Side-chain swaps in an antibody Fv designed against an Elstera cupin protein

The target is the (S)-ureidoglycine aminohydrolase cupin domain-containing protein from Elstera: MSLPFLLDYRARGEESAPANPLRGSPITRVANQYVGANGHFFCGIWESTPGAWEVNYTEEEMCVLLAGKVRLIHRNGETREFKAGDAFIIPAGFVGVWETVETVRKLYAVAEA

The starting Fv, with its heavy chain (HC) and light chain (LC) each numbered sequentially: VH: EVQLVESGGGLVQPGGSLRLSCAASGYTLEYSAINWVRQAPGKGLEWVGDIFFSIGETNYNQNFKDRFTISRDKSKNTAYLQMNSLRAEDTAVYYCARLQIYDDYKKLNSYWGQGTLVTVSS VL: DIQMTQSPSSLSASVGDRVTITCRASESVSDNYGNRLNWFQQKPGKAPKLLIYSGSNLQSGVPSRFSGSGSGTDFTLTISSLQPEDFATYYCHQINDDSWAFGQGTKVEIK

Here is the predicted structure of the unmutated complex.
Amino acid sequence: MSLPFLLDYRARGEESAPANPLRGSPITRVANQYVGANGHFFCGIWESTPGAWEVNYTEEEMCVLLAGKVRLIHRNGETREFKAGDAFIIPAGFVGVWETVETVRKLYAVAEA
Amino acid sequence: EVQLVESGGGLVQPGGSLRLSCAASGYTLEYSAINWVRQAPGKGLEWVGDIFFSIGETNYNQNFKDRFTISRDKSKNTAYLQMNSLRAEDTAVYYCARLQIYDDYKKLNSYWGQGTLVTVSS
Amino acid sequence: DIQMTQSPSSLSASVGDRVTITCRASESVSDNYGNRLNWFQQKPGKAPKLLIYSGSNLQSGVPSRFSGSGSGTDFTLTISSLQPEDFATYYCHQINDDSWAFGQGTKVEIK
């Protein structure tokens, strides 16, 4: 039996970093708090200090920014900016750049195929 | 400052091959693909394909995908257009170009090289 | 792939005339953020120069006699009072996720 449970917005996770950042020396943390029964759905809290790196999404992601500012730059040059309070989708097939402009804390939900 | 410079154009015989280079200078503040565009004498602009530099992902105009290959060398900050089985109709000036578009601010940066001429003639 | 159809292919006009060039896309190039449609000017022997981006936004340094309008599939470049230096070929340009497309061009001749 599965019961609903509360996500912890203040959770800190394991530290990592993009291998070859385009800008800065960003440090990330991920606190993955839920994995779906089939292992294809993930939710949690993610953090990043300022910096930019390339991303290639094969998954769908819903993001809610709890703090900070981010720029998402599509490979074709189109750019979107999001800030604290915004909710947005990164669709499967997005290829481009994630830029943390101001230190980000993000609630995420990810669905893999 | 971003600058694009094409090179490698010249005279080739039909059936031959040629590799064009697009040297990019300036920092990677432009995080977008490098595009190849050609223009035959007296004709319009025709998109050939692109490459997203870091992961090497390419896209092609379907008319060229069998004969043309786009690649890059990250250490030289250079994209390449390899053209094989060349025909007279491939005679054109070949440009490389990059765009960066800011939806929130509605600003666009457009960068083009000077072009390099390829002539396919016996 | 989106096909771009420009009209006319060429035109002749006098200095001071109003000139209108149209571009039709085979499917909509508009969303809530803007239009994936640009206009370029090209003079002989030169690389294309951006005039208008996102359908209607004037690029910095481009004279205000140039304007763009339209949405969805139908777009228009207007030169309100043609000048001698506007002799050039004009292209509409579309950006997709994975490709570019150009209209066939409109050659403007000044008499």

All structures and binding changes described here are computational predictions, not experimental observations.

In the HC Asp50Glu + LC Asp98Tyr design, predicted binding is weaker than in the starting Fv, which serves as the reference. The longer HC Glu50 in CDR-H2 keeps the salt bridge to target Arg75, and LC Tyr98 in CDR-L3 rests against that arginine, which the aspartate only grazed. However, HC Glu57 loses its packing and backbone hydrogen bond there, and HC Phe52 leaves target Gly96. The larger side chains may crowd the arginine's other partners.

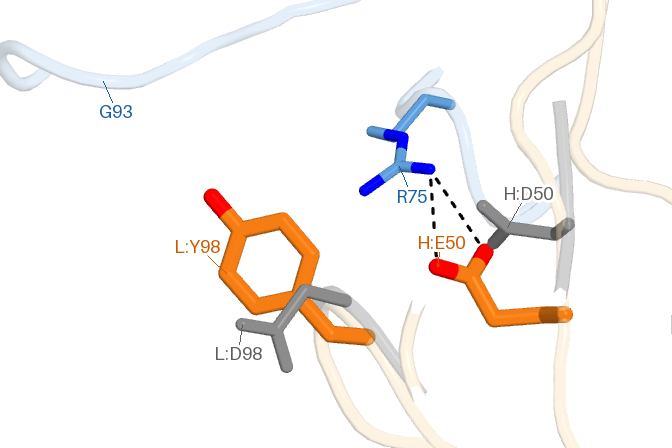
HC Asp50Glu + LC Asp98Tyr near target Arg75 and Gly93, with old side chains in gray, new ones in orange and target residues in blue. In every panel, a dashed line is a polar contact in that particular model; the description keeps to bonds found in a majority of the models.

HC Tyr27Phe + HC Ile55Pro is predicted to be strongly unfavorable. In the reference, HC Tyr27 in CDR-H1 has no lasting contact and HC Ile55 in CDR-H2 only brushes target Val95, yet the variant cannot be placed reliably on the target. Those contacts do not explain the loss, though proline might distort the loop.

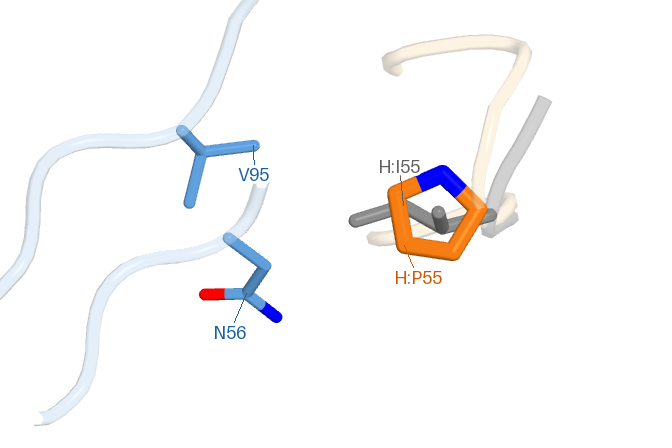
HC Ile55Pro, overlaid on the reference pose, near target Asn56 and Val95.

Adding HC Ala33Tyr + HC Asp50Thr + HC Ile101Tyr + HC Asp104His is expected to make binding much weaker. In the reference, HC Ala33 and HC Asp50 hold target Arg75 by a backbone hydrogen bond and a salt bridge, respectively. In CDR-H3, HC Ile101 pairs its backbone with target Gly77 and Thr79, while HC Asp104 skims the same strand. No dependable complex emerges. Removing an acid and adding bulk beside the arginine could both be costly, but no swap is isolated.

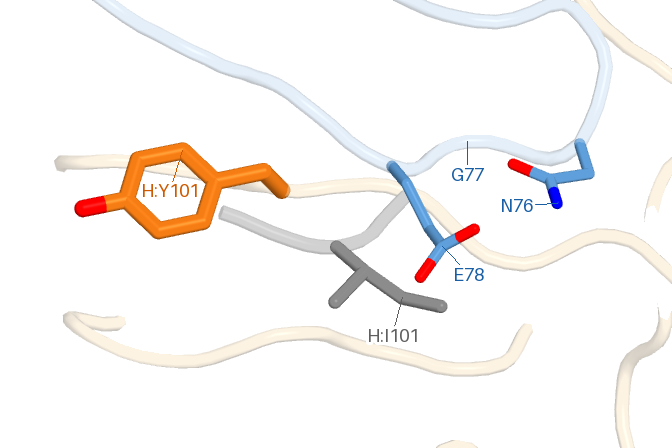
HC Ile101Tyr, overlaid on the reference pose, beside target Asn76, Gly77 and Glu78.

With HC Tyr31Phe + HC Glu57Leu, the binder is predicted to outperform the reference. HC Tyr31 in CDR-H1 lies against target Leu22, Ile73 and Val97; phenylalanine keeps these neighbors and also reaches target Arg23 and Ala52. A ring without a hydroxyl plausibly settles better into this largely nonpolar patch. HC Leu57 in CDR-H2 gives up the salt bridge to target Arg75 but retains the packing and backbone hydrogen bond.

Nearby, HC Glu30 gains a salt bridge to target Arg23, HC Phe52 shifts from target Val95 and Gly96 toward Ile73, and HC Ala33 trades its backbone bond with target Arg75 for contact with Asn76. Either swap may supply the gain, and both enter the new reference.

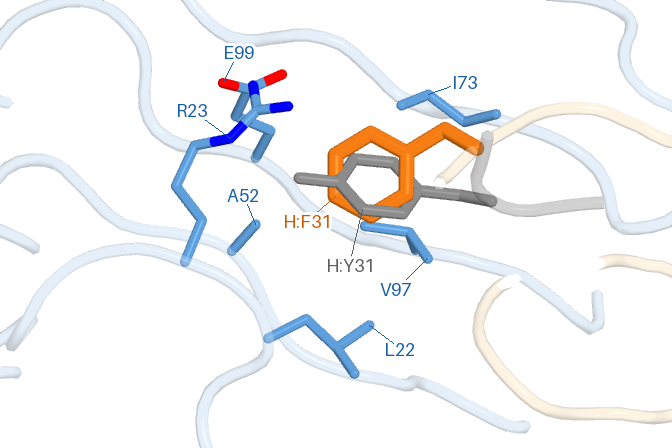
HC Tyr31Phe among target Leu22, Arg23, Ala52, Ile73, Val97 and Glu99.

Here HC Asp50Glu + LC Asp98Asn sharply lowers computed binding. The salt bridge from HC position 50 to target Arg75 survives, and LC Asn98 newly leans on that arginine. Elsewhere, the bridge from HC Glu30 to target Arg23 breaks, HC Phe31 loses target Ala52, and HC Ala33 and HC Phe52 recover their starting contacts. Both designs containing HC Glu50 fare worse, suggesting that the shorter acid fits better, although each also alters LC Asp98.

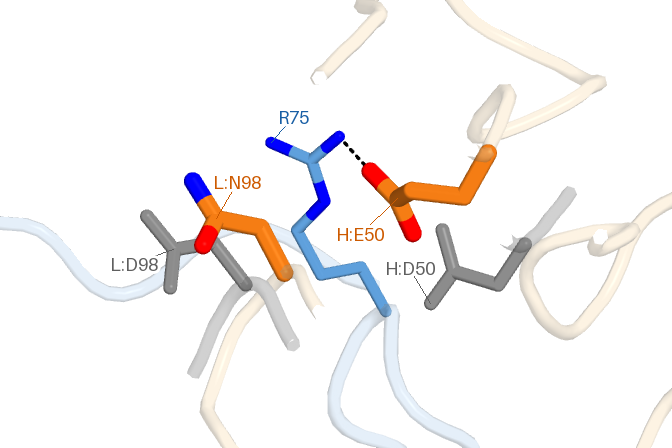
HC Asp50Glu + LC Asp98Asn around target Arg75.

With HC Phe52Glu + LC Tyr33Glu in place, modelled engagement of the target is far poorer than with the reference. There, HC Phe52 covers target Ile73, Arg75 and Val97, and LC Tyr33 in CDR-L1 lies along target Arg80. The variant has no well-defined bound position. Although an acid could pair with either arginine, it probably cannot replace the broad surface of a ring.

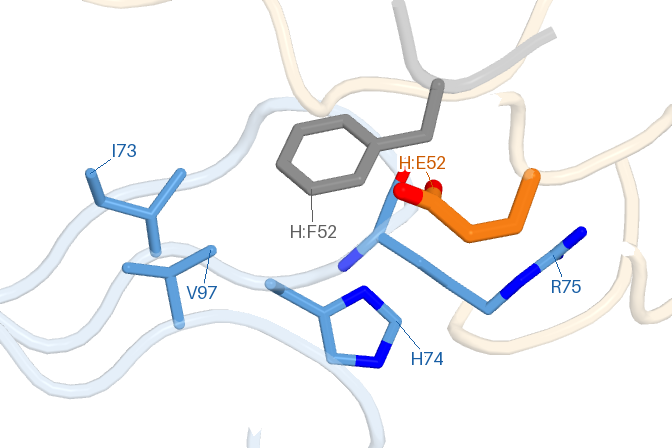
HC Phe52Glu beside target Ile73, His74, Arg75 and Val97.

In the HC Phe31Tyr + HC Phe52Leu + HC Asp103Ser + HC Leu108Met design, predicted binding is far weaker than in the reference. The swaps restore the hydroxyl at HC position 31 and remove the ring at HC position 52, both facing target Ile73 and Val97. They also replace HC Asp103, which runs along target Thr79 to Glu81 with hydrogen bonds to their backbone, and HC Leu108, which has no regular contact. The variant's placement is uncertain, so disruption of the nonpolar patch is only one possible cause.

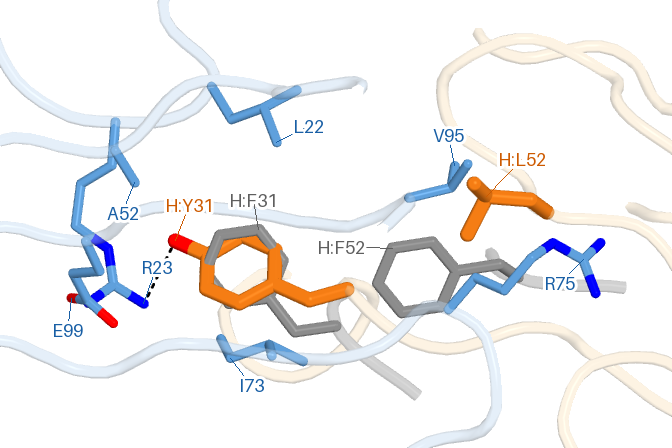
HC Phe31Tyr + HC Phe52Leu with target Leu22, Arg23, Ala52, Ile73, Arg75, Val95 and Glu99.

HC Glu30Gly + HC Ser54Asn is computed to be unfavorable. Glycine forfeits the CDR-H1 salt bridge to target Arg23. In CDR-H2, where serine made only glancing contact, HC Asn54 meets target Glu54 and forms a backbone hydrogen bond with it. HC Phe52 meanwhile moves from target Ile73 and Val97 to Glu54 and Val95. The new contacts apparently do not repay those lost.

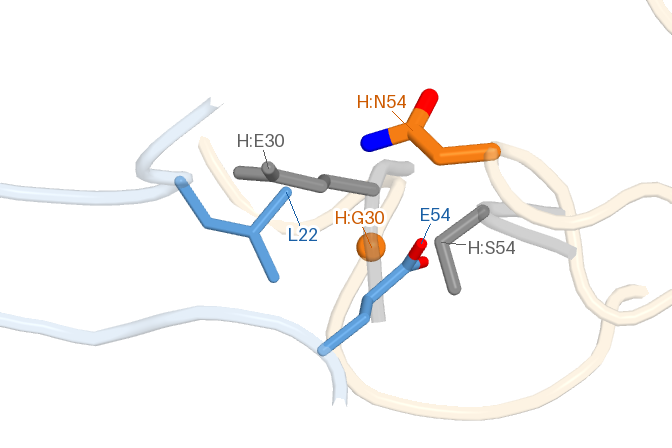
HC Glu30Gly + HC Ser54Asn near target Leu22 and Glu54, with the reference overlaid on the new pose.

Adding HC Tyr105Leu + LC Ile95Val is expected to leave binding about the same. Either residue at HC position 105 in CDR-H3 only grazes target Glu78, and the shorter LC Val95 in CDR-L3 draws back from target Asn76. HC Phe31 also loses target Ala52, and HC Asp103 its backbone bond to target Thr79. These contacts seem to matter little here, and the reference is retained.

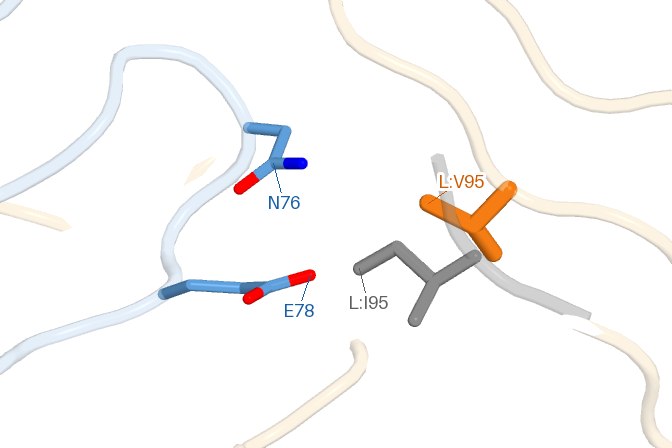
LC Ile95Val beside target Asn76 and Glu78.

Carrying HC Ile34Val + HC Ile101Tyr + HC Asn109Asp + LC Asp97Glu, the binder surpasses the reference in predicted binding. HC Ile101 touches target Glu78 and shares a backbone bond with target Thr79; tyrosine drops that bond but spreads across target Gly77, Glu78 and Thr79. The glycine's lack of a side chain may leave room for a flat ring. LC Glu97 stays against target His74 without the aspartate's hydrogen bond, while HC positions 34 and 109 remain out of contact.

HC Tyr105 also takes over from HC Asp103 against target Arg80, and HC Leu57 and HC Asp103 lose backbone bonds to the target. The wider coverage by HC Tyr101 is a plausible but unproven source of the gain. This design becomes the reference.

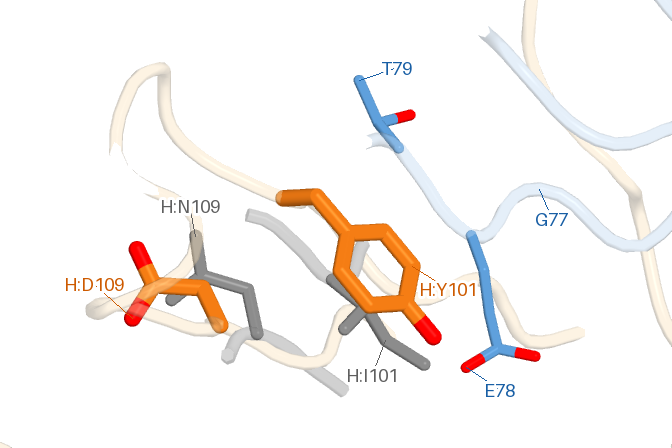
HC Ile101Tyr + HC Asn109Asp with target Gly77, Glu78 and Thr79.

Here HC Tyr101Ser + LC Arg36Tyr lowers predicted binding. Serine hydrogen-bonds to the backbone of target Thr79 but cannot cover the strand as the ring does. In CDR-L1, LC Tyr36 replaces the salt bridge to target Glu78 with faint contact. Both swaps withdraw a partner from that glutamate, which may account for the decline.

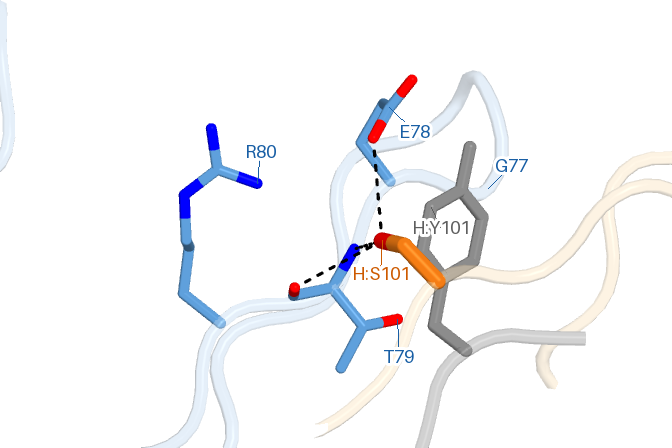
HC Tyr101Ser along target Gly77, Glu78, Thr79 and Arg80.

With HC Ser32Asp + HC Tyr105Arg in place, the target is predicted to be engaged better than by the reference. HC position 32 in CDR-H1 has no persistent contact before or after. HC Tyr105 hydrogen-bonds to target Glu78 and rests on target Arg80, whereas arginine keeps neither interaction, and HC Ser54 also loses target Leu22. The contacts therefore do not explain the improvement. Both swaps are carried into the reference.

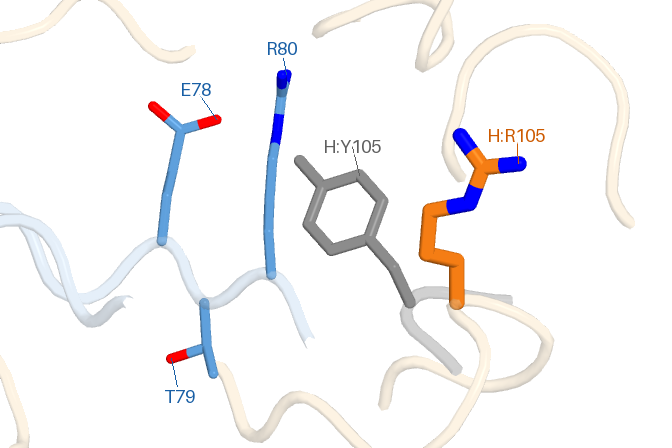
HC Tyr105Arg near target Glu78, Thr79 and Arg80.

In the HC Phe31Leu + HC Leu57Ala + HC Tyr102Asp + HC Asp104Val design, modelled binding is much weaker than in the reference. HC Leu31 keeps most of the ring's neighbors but misses target Ala52, and HC Ala57 hardly reaches target Arg75. The swapped CDR-H3 residues have little direct contact, yet nearby HC Tyr101 lifts off target Gly77 and Glu78, perhaps because the loop changes shape. Thinner packing in several places probably outweighs new contacts from HC Ser54 to target Leu22 and from LC Glu97 to target Asn76.

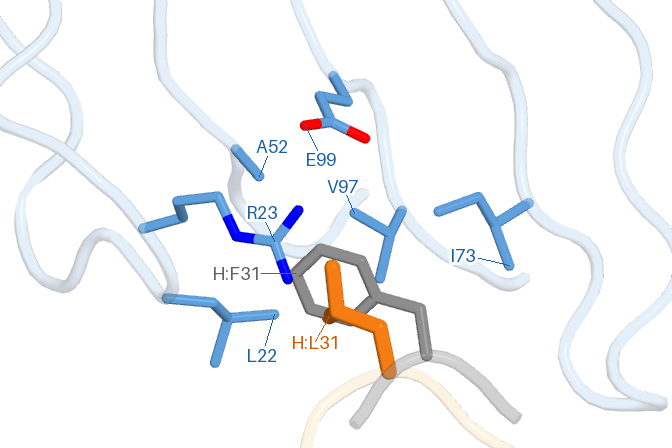
HC Phe31Leu among target Leu22, Arg23, Ala52, Ile73, Val97 and Glu99.

HC Phe52Trp + HC Asn59Tyr + HC Tyr101Arg + LC Tyr33Arg is predicted to be highly unfavorable. In the reference, HC Phe52 lies against target Arg75 and HC Asn59 hydrogen-bonds to it, so larger rings may not fit. The arginines replace rings that cover target Gly77 to Thr79 and target Arg80 and Phe82, and LC Arg33 could repel target Arg80. With no trustworthy bound arrangement, these explanations remain tentative.

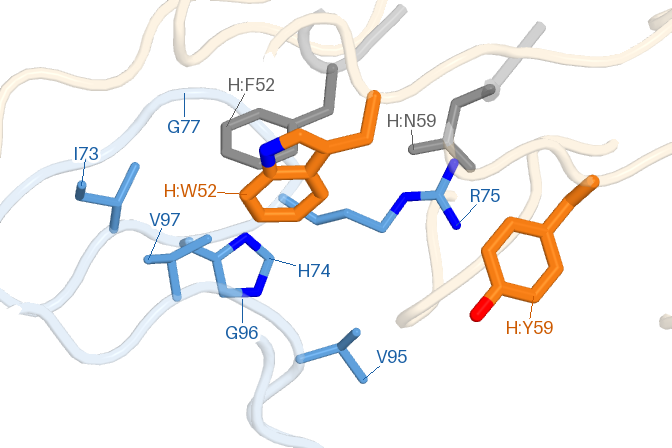
HC Phe52Trp + HC Asn59Tyr near target Ile73, His74, Arg75, Gly77 and Val95 to Val97.

The best design overall carries HC Tyr31Phe + HC Ser32Asp + HC Ile34Val + HC Glu57Leu + HC Ile101Tyr + HC Tyr105Arg + HC Asn109Asp + LC Asp97Glu. It is predicted to bind far better than the starting Fv, through a confidently modelled interface.

Its sequence is: VH: EVQLVESGGGLVQPGGSLRLSCAASGYTLEFDAVNWVRQAPGKGLEWVGDIFFSIGLTNYNQNFKDRFTISRDKSKNTAYLQMNSLRAEDTAVYYCARLQYYDDRKKLDSYWGQGTLVTVSS VL: DIQMTQSPSSLSASVGDRVTITCRASESVSDNYGNRLNWFQQKPGKAPKLLIYSGSNLQSGVPSRFSGSGSGTDFTLTISSLQPEDFATYYCHQINEDSWAFGQGTKVEIK

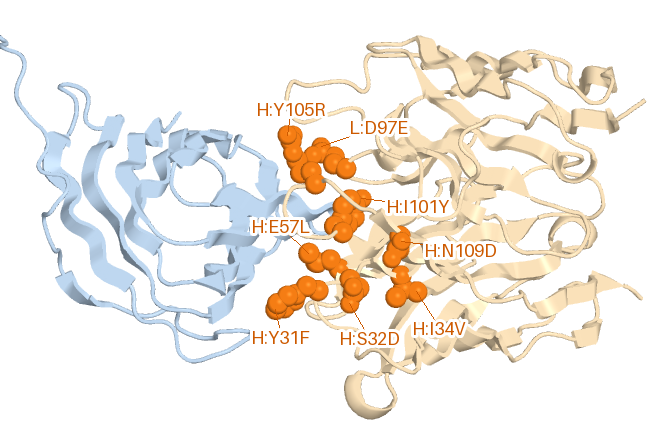
The whole final complex, with the target in pale blue, the binder in pale orange and side chains that differ from the start as orange spheres.

Taken together, the predictions favor phenylalanines at HC positions 31 and 52 over the nonpolar patch around target Ile73 and Val97, with HC Glu30 pairing with target Arg23 at its edge. Around target Arg75, they favor the short acid HC Asp50, the nonpolar HC Leu57 and the hydrogen-bonding HC Asn59. Along the strand from target Gly77 to Phe82, they favor tyrosines at HC position 101 and LC position 33, supported by salt bridges from LC Arg36 to target Glu78 and from LC Asp31 to target Arg80.

Because swaps are always made in combination, these preferences are inferences. The predictions weigh against crowding target Arg75, putting proline at HC position 55, giving up the salt bridges to target Arg23 or Glu78, and replacing these phenylalanines and tyrosines with smaller or charged side chains.